# Interface edits in an antibody Fv modelled against a globin

The target was a protein annotated as a globin, and the sequence used may represent a single domain of it.

Target sequence: MTGTSKPEIPVLIYRYQGPRRNIGYTLSPFYLKEQPDVSMDDMLFIYAVDFDYIQPFLEKHYPLIDALTGESMEKFDPCWDNPLMKEAWLMILEDLEQHPVEELELRSFIERFTFWIRKHVHQADGIEVSGNL

Starting Fv: VH: QITLKESGPTLVKPTQTLTLTCTFSGFSLRSRVTGVSWIRQPPGKALEWLALIRYLDKTNNNPSLKSRLTVTKDTSKNQVVLTMTNMDPVDTATYYCARVGRKVRLGYWGQGTLVTVSS VL: DIQMTQSPSSLSTSVGDRVTITCRASQGIKRFLAWYQQKPGKAPKLLIYEASTLQSGVASRFSGSGSGTDFTFTISSLQPEDVATYFCQQKTRNVFTFGQGTKLEIK

The two are predicted to dock like this:
């Protein structure tokens, strides 16, 4: 008899075939004022190699400014949190839609990614991308 | 200007629980770009990372010690508290708190506090 | 988890000499490696982060290079005040690891 399933953050995969515990990014809605408890079902994990296609679209929005402290984040950091505001995400979604992909697996991955972002960004102040490197 | 200072007991008996407080100024744990880490150094030995705490009580503990460590914060007081259970003479070390920044850097350290564990 | 292998463990050399210290990570860490100086009885001082970026207020004779798994720290011309122990540090999978240190002395 197998063990009980554990609560897990949903994983979005394009071509990753490595071990389950590896380098990647957790996406989570964030809020500037009142912070609700964010359920694991409202988060998304993407392994680093699959995130490589998405990362350049985020990098166009740097530097980021921490809304609470005014501190500048000069570039994407795979070792830390990268909090992009809703307005940046809306532009990223538009940018992704203007660069359609012919390859079916990547197109499906991008469509599932953009669907997840739309679902979660409208009720939040932004979505943070947290690297575990 | 950023400063950190460790406070707490300097002598602890074996099996007792150590509680150390890091009081800092010049930054806030409301920030998503900073955190506070605890690091120790036994006399004459290498640094050993203990724990990290960030905004929203996000915590990471050294896996080799995780059952013994608890880190909490009081953001309004600019304080972080380390609790380490079941102290042993091998835990004798200088304990530091440090500000952790992006790009995996520890740019600001407290002066450290020597904690001796002996009977 | 990732091990940091630092070499040499100690080094004795002369004022004005070029000093080279290396760290090797057991897995790739891109450029996310830092170097620290620690003098006896003092807290570590950050010198270099992101492999090669000099921390503000740190003398230009200190430098770093490398990426992936192999990293080098250099003092271009050793000064008397550089007598210290030097450590590398990385973080991956939310675990911080320090090298064991290189004790630098002057002959």
């Amino acid at each position: 008899m197998t063990g009980t399933s554990k609560p897990e953050i949903p994983v979005l995969i394009y071509r990753y075939q490595g071990p389950r515990r590896n380098i990647g990014y957790t996406l989570s809605p964030f809020y500037l004022k009142e912070q609700p408890d964010v359920s694991m079902d409202d988060m998304l994990f993407i392994y680093a190699v699959d995130f490589d296609y998405i990362q350049p679209f985020l990098e166009k929005h740097y530097p980021l400014i921490d809304a609470l402290t005014g501190e500048s984040m000069e570039k994407f950091d795979p070792c830390w949190d990268n909090p992009l505001m809703k307005e940046a995400w809306l532009m990223i979604l538009e940018d992704l839609e203007q660069h359609p992909v012919e390859e079916l697996e990547l197109r499906s991955f991008i469509e599932r990614f953009t669907f997840w972002i739309r679902k979660h960004v409208h009720q939040a102040d932004g979505i943070e991308v947290s690297g575990n490197l | 200007q950023i400063t950190l200072k460790e406070s707490g007991p300097t002598l602890v008996k074996p099996t007792q629980t150590l509680t150390l407080t890091c009081t800092f100024s010049g930054f806030s744990l409301r920030s998503r770009v900073t955190g506070v880490s605890w690091i120790r150094q036994p006399p004459g030995k290498a640094l050993e990372w203990l724990a990290l705490i960030r905004y929203l009580d996000k915590t990471n503990n050294n896996p080799s010690l995780k059952s013994r460590l608890t880190v909490t914060k009081d953001t309004s007081k600019n304080q972080v508290v380390l609790t380490m259970t079941n102290m042993d003479p091998v835990d004798t070390a200088t304990y530091y708190c440090a500000r952790v920044g992006r790009k995996v850097r520890l740019g600001y350290w407290g002066q450290g506090t020597l904690v001796t564990v002996s009977s | 988890d990732i091990q940091m292998t630092q070499s040499p463990s100690s080094l004795s050399t002369s004022v004005g000499d070029r000093v080279t210290i290396t760290c090797r990570a057991s897995q790739g860490i891109k450029r996310f490696l830092a170097w620290y100086q620690q003098k006896p009885g003092k807290a570590p001082k950050l010198l270099i982060y992101e492999a090669s970026t000099l921390q503000s207020g740190v003398a230009s004779r200190f430098s770093g290079s490398g990426s992936g798994t192999d990293f080098t720290f250099t003092i271009s011309s050793l000064q008397p005040e550089d007598v210290a122990t030097y450590f590398c540090q990385q973080k991956t999978r939310n675990v911080f690891t320090f090298g064991q240190g290189t004790k630098l002395e002057i002959k």

Numbering is sequential along each chain. Binder residues carry the prefix H: (heavy) or L: (light), and residues without a prefix belong to the target.

The site spanned strands and loops. It combined acidic residues (Asp66, Glu71, Asp77, Asp81, Glu128), nonpolar residues (Met73, Pro78, Cys79, Trp80, Pro83, Leu133) and the basic Arg21 and Lys75. The starting heavy chain covered the region around Glu71, Trp80 and Asp81, while the light chain lay against Pro78, Cys79 and the C-terminus.

All structures and binding changes came from a model's prediction of each interface, and none was measured. Each design was built on and compared with the reference, the best design up to that point, which was initially the starting Fv.

## H:R99Y/H:V104Y

The paired CDR-H3 edits H:R99Y/H:V104Y sent computed binding sharply down and were not kept. In the reference, H:Arg99 formed a salt bridge with Glu71 and H:Val104 rested against Cys79. The edited Fv could not be placed reliably on the target, so its contacts were unknown. Lost charge pairing or crowding by the rings could have been responsible, but the edits were not separated.

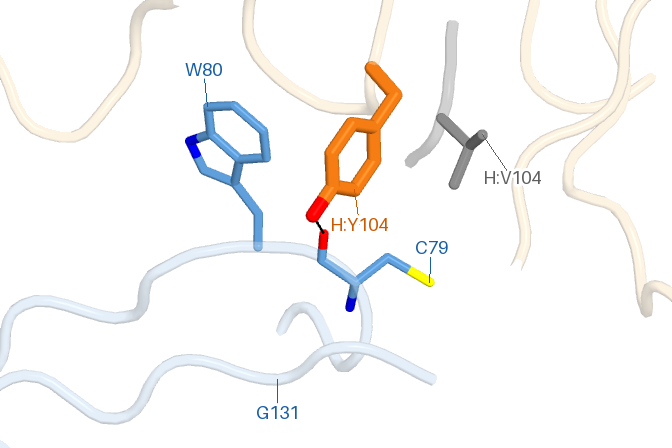
The H:V104Y edit beside target Cys79, Trp80 and Gly131, with the old side chain gray, the new one orange and target residues blue. Here and below, any dashes link polar atoms that lie close in one sampled model; the description keeps to bonds found in a majority of the models.

## H:K103E

With H:K103E in CDR-H3, computed binding went up, and this design became the reference. The backbone hydrogen bond to Asp77 persisted, and the glutamate now lay against Lys75. Replacing a positive charge near that lysine plausibly outweighed the cost of bringing a carboxylate close to Asp77. Elsewhere, L:Arg93 gained contact with Ile23, while L:Lys30 and L:Lys91 lost theirs with Leu133.

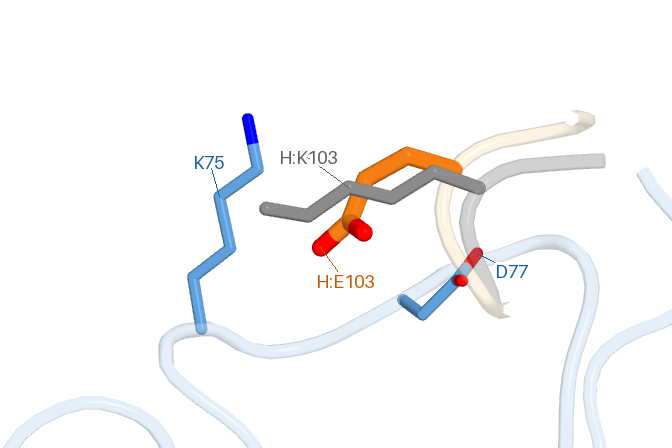
The H:K103E edit with target Lys75 and Asp77.

## H:G35D/H:R102F

Computed binding fell steeply with H:G35D/H:R102F, and the reference stood. H:Gly35 in CDR-H1 had only grazed Trp80. H:Arg102 in CDR-H3 had lain against Met73 and hydrogen-bonded to Asn82 and the backbones of Lys75 and Asp81. No dependable model of the new complex emerged. A phenylalanine side chain cannot donate those bonds, and aspartate adds bulk and charge near Trp80, so either edit may have contributed.

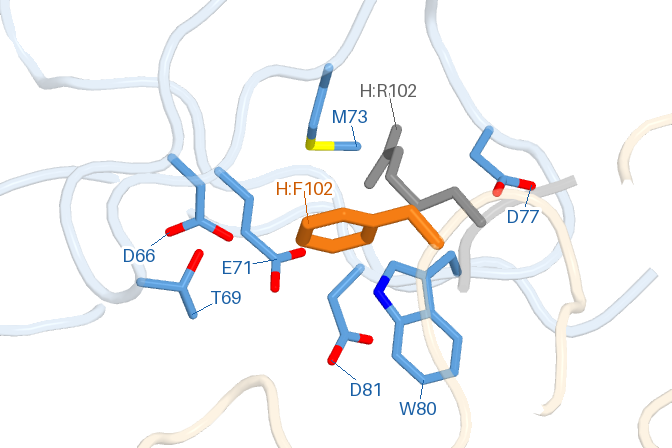
The H:R102F edit among target residues including Met73, Asp77, Trp80 and Asp81.

## H:R54P

The CDR-H2 edit H:R54P drove computed binding far down and was discarded. The arginine had packed against Trp80 and paired with Asp81, whereas proline made no consistent contact. Nearby H:Lys58 also lost its salt bridges to Asp81 and Glu128. Proline restricts the backbone, so it may have distorted the loop as well as removing a charge suited to this acidic patch.

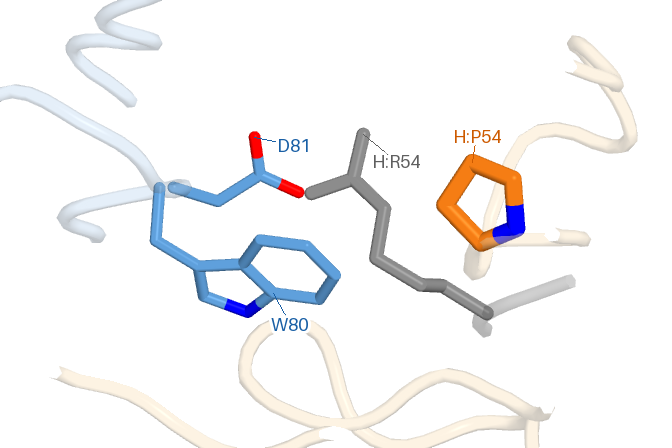
The H:R54P edit with target Trp80 and Asp81.

## H:R102K

Under H:R102K, computed binding went down by a large margin, so arginine was retained. Lysine only brushed Asp77, reproducing neither the Met73 packing nor the hydrogen bonds to Lys75, Asp81 and Asn82. Positive charge alone was apparently insufficient. The flat guanidinium group of arginine can reach a spread of acceptors that the compact amine of lysine probably could not.

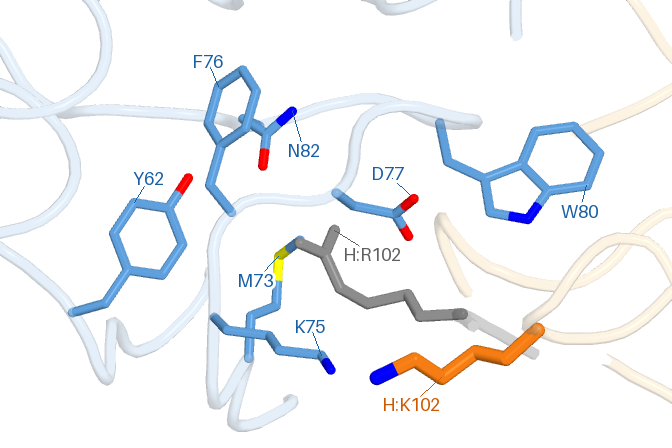
The H:R102K edit among target residues including Met73, Lys75, Asp77 and Asn82.

## H:R102N

H:R102N lowered computed binding and was not carried forward. Asparagine kept the contact with Met73 but lacked the arginine's hydrogen bonds, presumably because it was too short. CDR-H1 also adjusted, with H:Ser31 meeting Thr69 and H:Arg32 bonding to Gln35. These contacts and the retained packing may explain why the loss was smaller than with lysine.

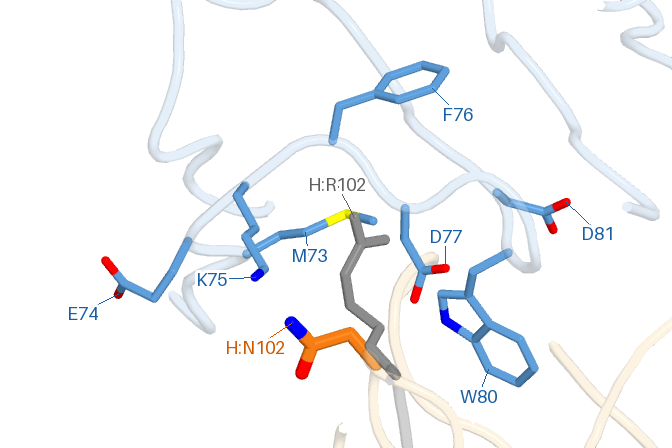
The H:R102N edit among target residues including Met73, Lys75, Trp80 and Asp81.

## L:E50K

The CDR-L2 charge reversal L:E50K left computed binding about level, and the reference was unchanged. The glutamate's salt bridge with Lys75 disappeared, and the lysine found no stable partner. Meanwhile, H:Leu52 gained contact with Trp80 and L:Lys30 with Leu133. Either the bridge contributed little or this packing offset its loss.

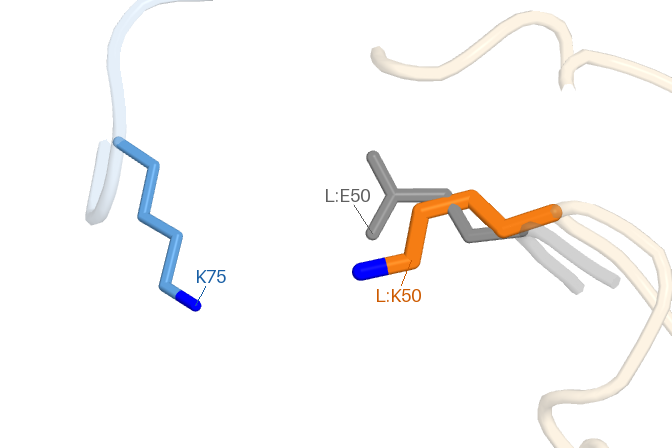
The L:E50K edit with target Lys75.

## L:K91F

Computed binding rose with L:K91F in CDR-L3, which joined H:K103E in the reference. The lysine had hydrogen-bonded to the Cys79 backbone and touched Trp80. Phenylalanine gave up that bond and packed against Cys79 and Trp80. An aromatic ring probably suited this nonpolar patch better than a charged group, which is costly to remove from water.

The heavy chain shifted too. H:Thr34 gained a hydrogen bond to Glu71, and the backbone bond to Trp80 passed from H:Arg32 to H:Val33. H:Arg32 exchanged its bond to Asp66 for one to Tyr31, and H:Glu103 lost its bond to Asp77.

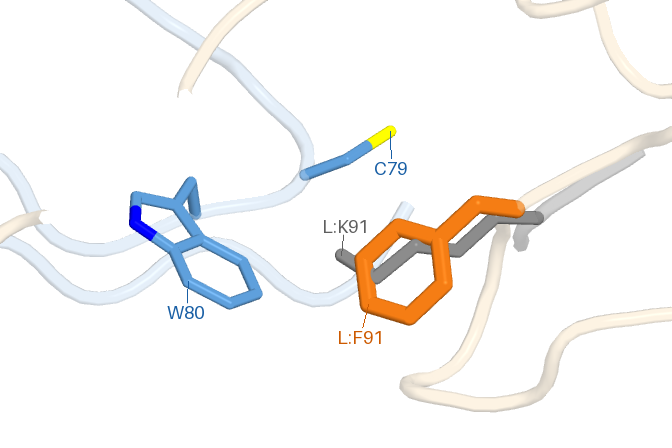
The L:K91F edit with target Cys79 and Trp80.

## H:E103D

Shortening the CDR-H3 acid through H:E103D made no appreciable difference to computed binding, and glutamate stayed. Aspartate no longer packed against Lys75 and sat near the similarly charged Asp77, while H:Lys58 lost its bridge to Glu128. This tolerance suggested that the earlier gain here owed more to the change of charge than to the glutamate's particular packing.

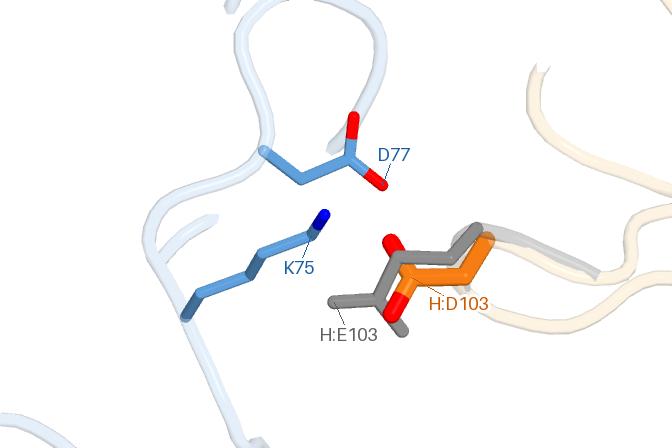
The H:E103D edit with target Lys75 and Asp77.

## L:F32H

Computed binding held steady with L:F32H in CDR-L1, and the edit was not adopted. Histidine lay against Pro78 and Cys79 as phenylalanine had, so a smaller, more polar ring appeared adequate. The salt bridge from L:Glu50 to Lys75 was lost, again without an evident penalty.

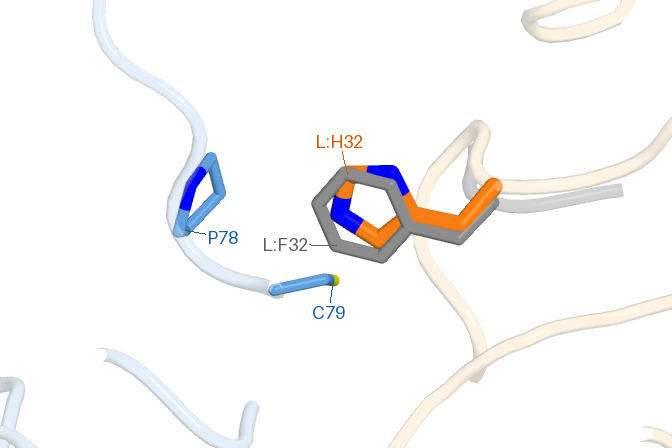
The L:F32H edit with target Pro78 and Cys79.

## H:R32S/H:V33A

The CDR-H1 pair H:R32S/H:V33A raised computed binding, and both edits entered the reference. H:Arg32 had contacted Phe30 and Pro83, bonded to the Tyr31 backbone and paired with Glu128. Of these, serine kept only Pro83, but it hydrogen-bonded to Asp66 through its side chain and to Asp66 and Trp80 through its backbone. H:Val33 had touched Met73 and Pro83 and made a backbone bond to Trp80, whereas alanine sat against Glu71 and Met73.

Elsewhere, H:Tyr55 gained packing with Asp81 and H:Glu103 recovered its backbone bond to Asp77, although their charges drew close again. H:Thr34 lost its bond to Glu71, and H:Arg105 its bridge to Asp77. Smaller side chains may have let the loop settle more favorably, but neither edit could be credited alone.

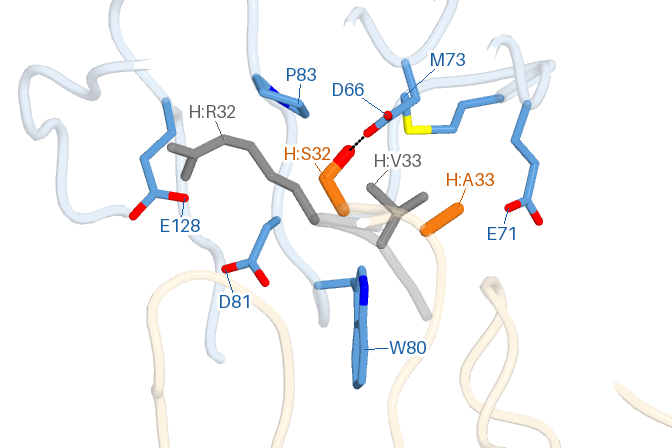
The H:R32S/H:V33A edits among target residues including Asp66, Glu71, Met73, Trp80, Pro83 and Glu128.

## H:V104W

With H:V104W in CDR-H3, computed binding went down, and valine was kept. Valine made only marginal contact with Asp77 and Cys79, while tryptophan packed against them and hydrogen-bonded to Asp77. The added contacts did not explain the decline. A large ring may fit here only with strain, which would also be consistent with the earlier design containing H:V104Y.

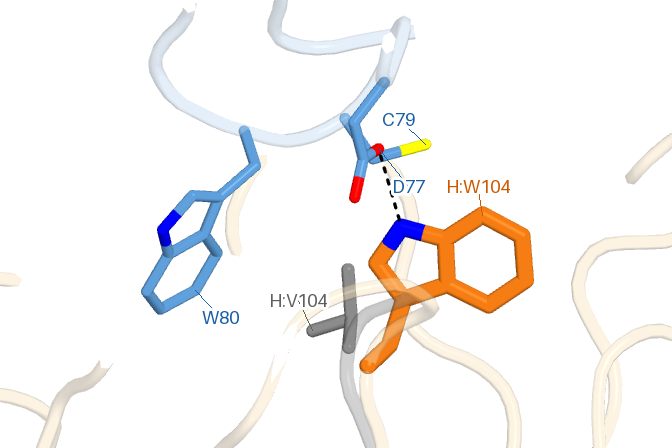
The H:V104W edit with target Asp77, Cys79 and Trp80.

## H:T34W

H:T34W in CDR-H1 left computed binding essentially where it was and was not retained. Threonine had only skimmed Trp80, whereas tryptophan packed against Glu71 and hydrogen-bonded to it. At the same time, Glu71 lost its contact with H:Ala33 and its salt bridge with H:Arg99. The edit seemingly traded one way of engaging this glutamate for another of similar value.

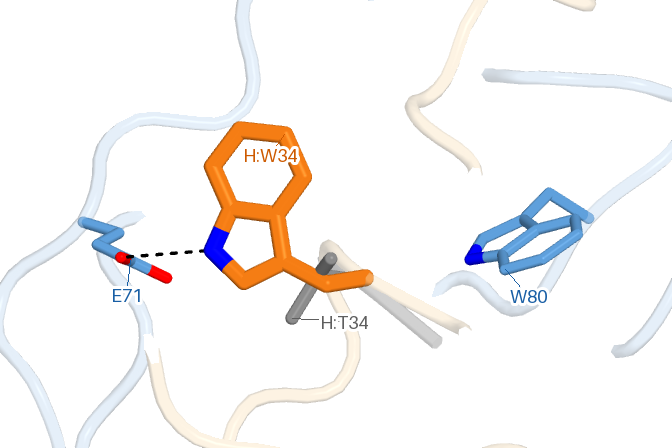
The H:T34W edit with target Glu71 and Trp80.

## H:L56K/H:V104S

No clear change in computed binding followed H:L56K/H:V104S, so the reference remained. In CDR-H2, lysine preserved the leucine's contact with Gln35 and added a salt bridge to Glu128, and neighboring H:Tyr55 reached Phe30. In CDR-H3, serine stayed at the fringe of Cys79, much like valine. The new bridge may have added little because H:Lys58 already paired with Glu128, although opposing effects of the edits could not be excluded.

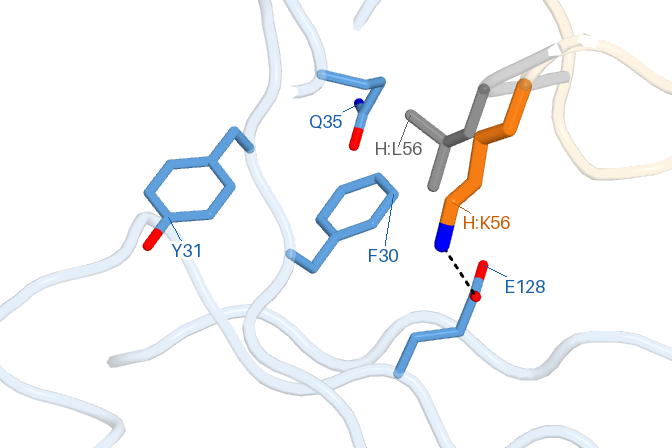
The H:L56K edit with target Phe30, Tyr31, Gln35 and Glu128.

## L:F32Y/L:R93Q

Computed binding was about the same with L:F32Y/L:R93Q, and neither edit was kept. Tyrosine maintained the ring contact with Pro78 and Cys79. In CDR-L3, glutamine retained the arginine's packing against Ile23 and its main-chain hydrogen bond with Asn132, while removing a positive charge near Arg21. That repulsion was probably minor, and the remaining contacts did not appear to require arginine.

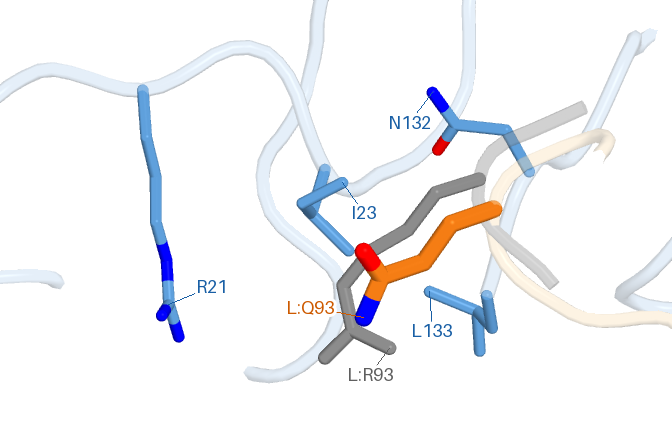
The L:R93Q edit with target Arg21, Ile23, Asn132 and Leu133.

## H:R30K/L:F32W

The combination H:R30K/L:F32W scarcely moved computed binding and was not adopted. In CDR-H1, lysine remained at the edge of Leu68 and Thr69, as arginine had. In CDR-L1, tryptophan covered the same Pro78 and Cys79 surface as phenylalanine, while L:Arg31 came near the like-charged Lys75. The larger ring found no new partner, which may explain the flat result.

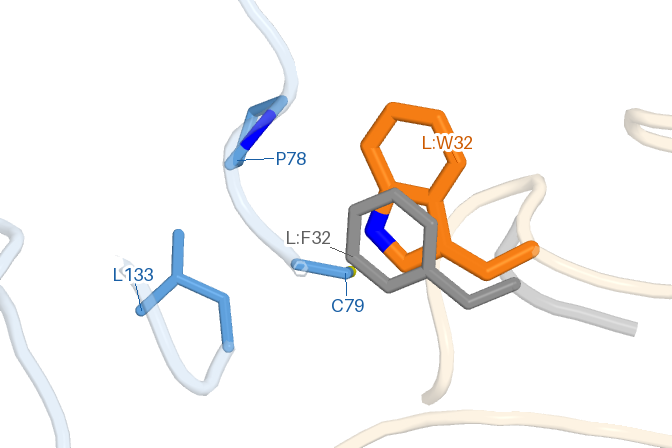
The L:F32W edit with target Pro78, Cys79 and Leu133.

## The final design: H:R32S/H:V33A/H:K103E/L:K91F

The best design overall carried H:R32S/H:V33A/H:K103E/L:K91F. Its computed binding was far above that of the starting Fv, and its interface was predicted with confidence.

Final Fv: VH: QITLKESGPTLVKPTQTLTLTCTFSGFSLRSSATGVSWIRQPPGKALEWLALIRYLDKTNNNPSLKSRLTVTKDTSKNQVVLTMTNMDPVDTATYYCARVGREVRLGYWGQGTLVTVSS VL: DIQMTQSPSSLSTSVGDRVTITCRASQGIKRFLAWYQQKPGKAPKLLIYEASTLQSGVASRFSGSGSGTDFTFTISSLQPEDVATYFCQQFTRNVFTFGQGTKLEIK

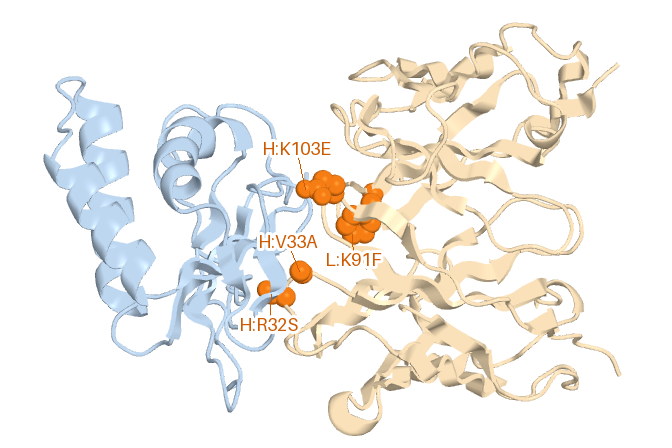
The whole final complex, with the target pale blue, the binder pale orange and side chains that differ from the start shown as orange spheres.

## What the target wants from a binder

The predictions favored arginine at H:102, lying against Met73 and bonding to Lys75, Asp81 and Asn82. They also favored an intact CDR-H2, with H:Arg54 on Trp80 and Asp81, accompanied by H:Tyr55 and H:Lys58. Around Cys79 and Trp80 they preferred phenylalanine to lysine at L:91, alongside the nonpolar H:Leu52 and H:Val100, which were not varied. Despite the site's many acids, positive charge was not uniformly preferred. H:103 did better with an acidic side chain near Lys75, and H:32 and H:33 did better as a small serine and alanine pair near Asp66 and Met73.

Other positions were permissive. Every ring tried at L:32 covered Pro78 and Cys79, and designs with edits at H:30, H:34, H:56, L:50 or L:93 left computed binding about level. The predictions argued against replacing H:Arg102, even with lysine, against proline at H:54, and against a bulky aromatic residue at H:104. H:R99Y and H:G35D remained suspect, but each was tested only alongside another edit.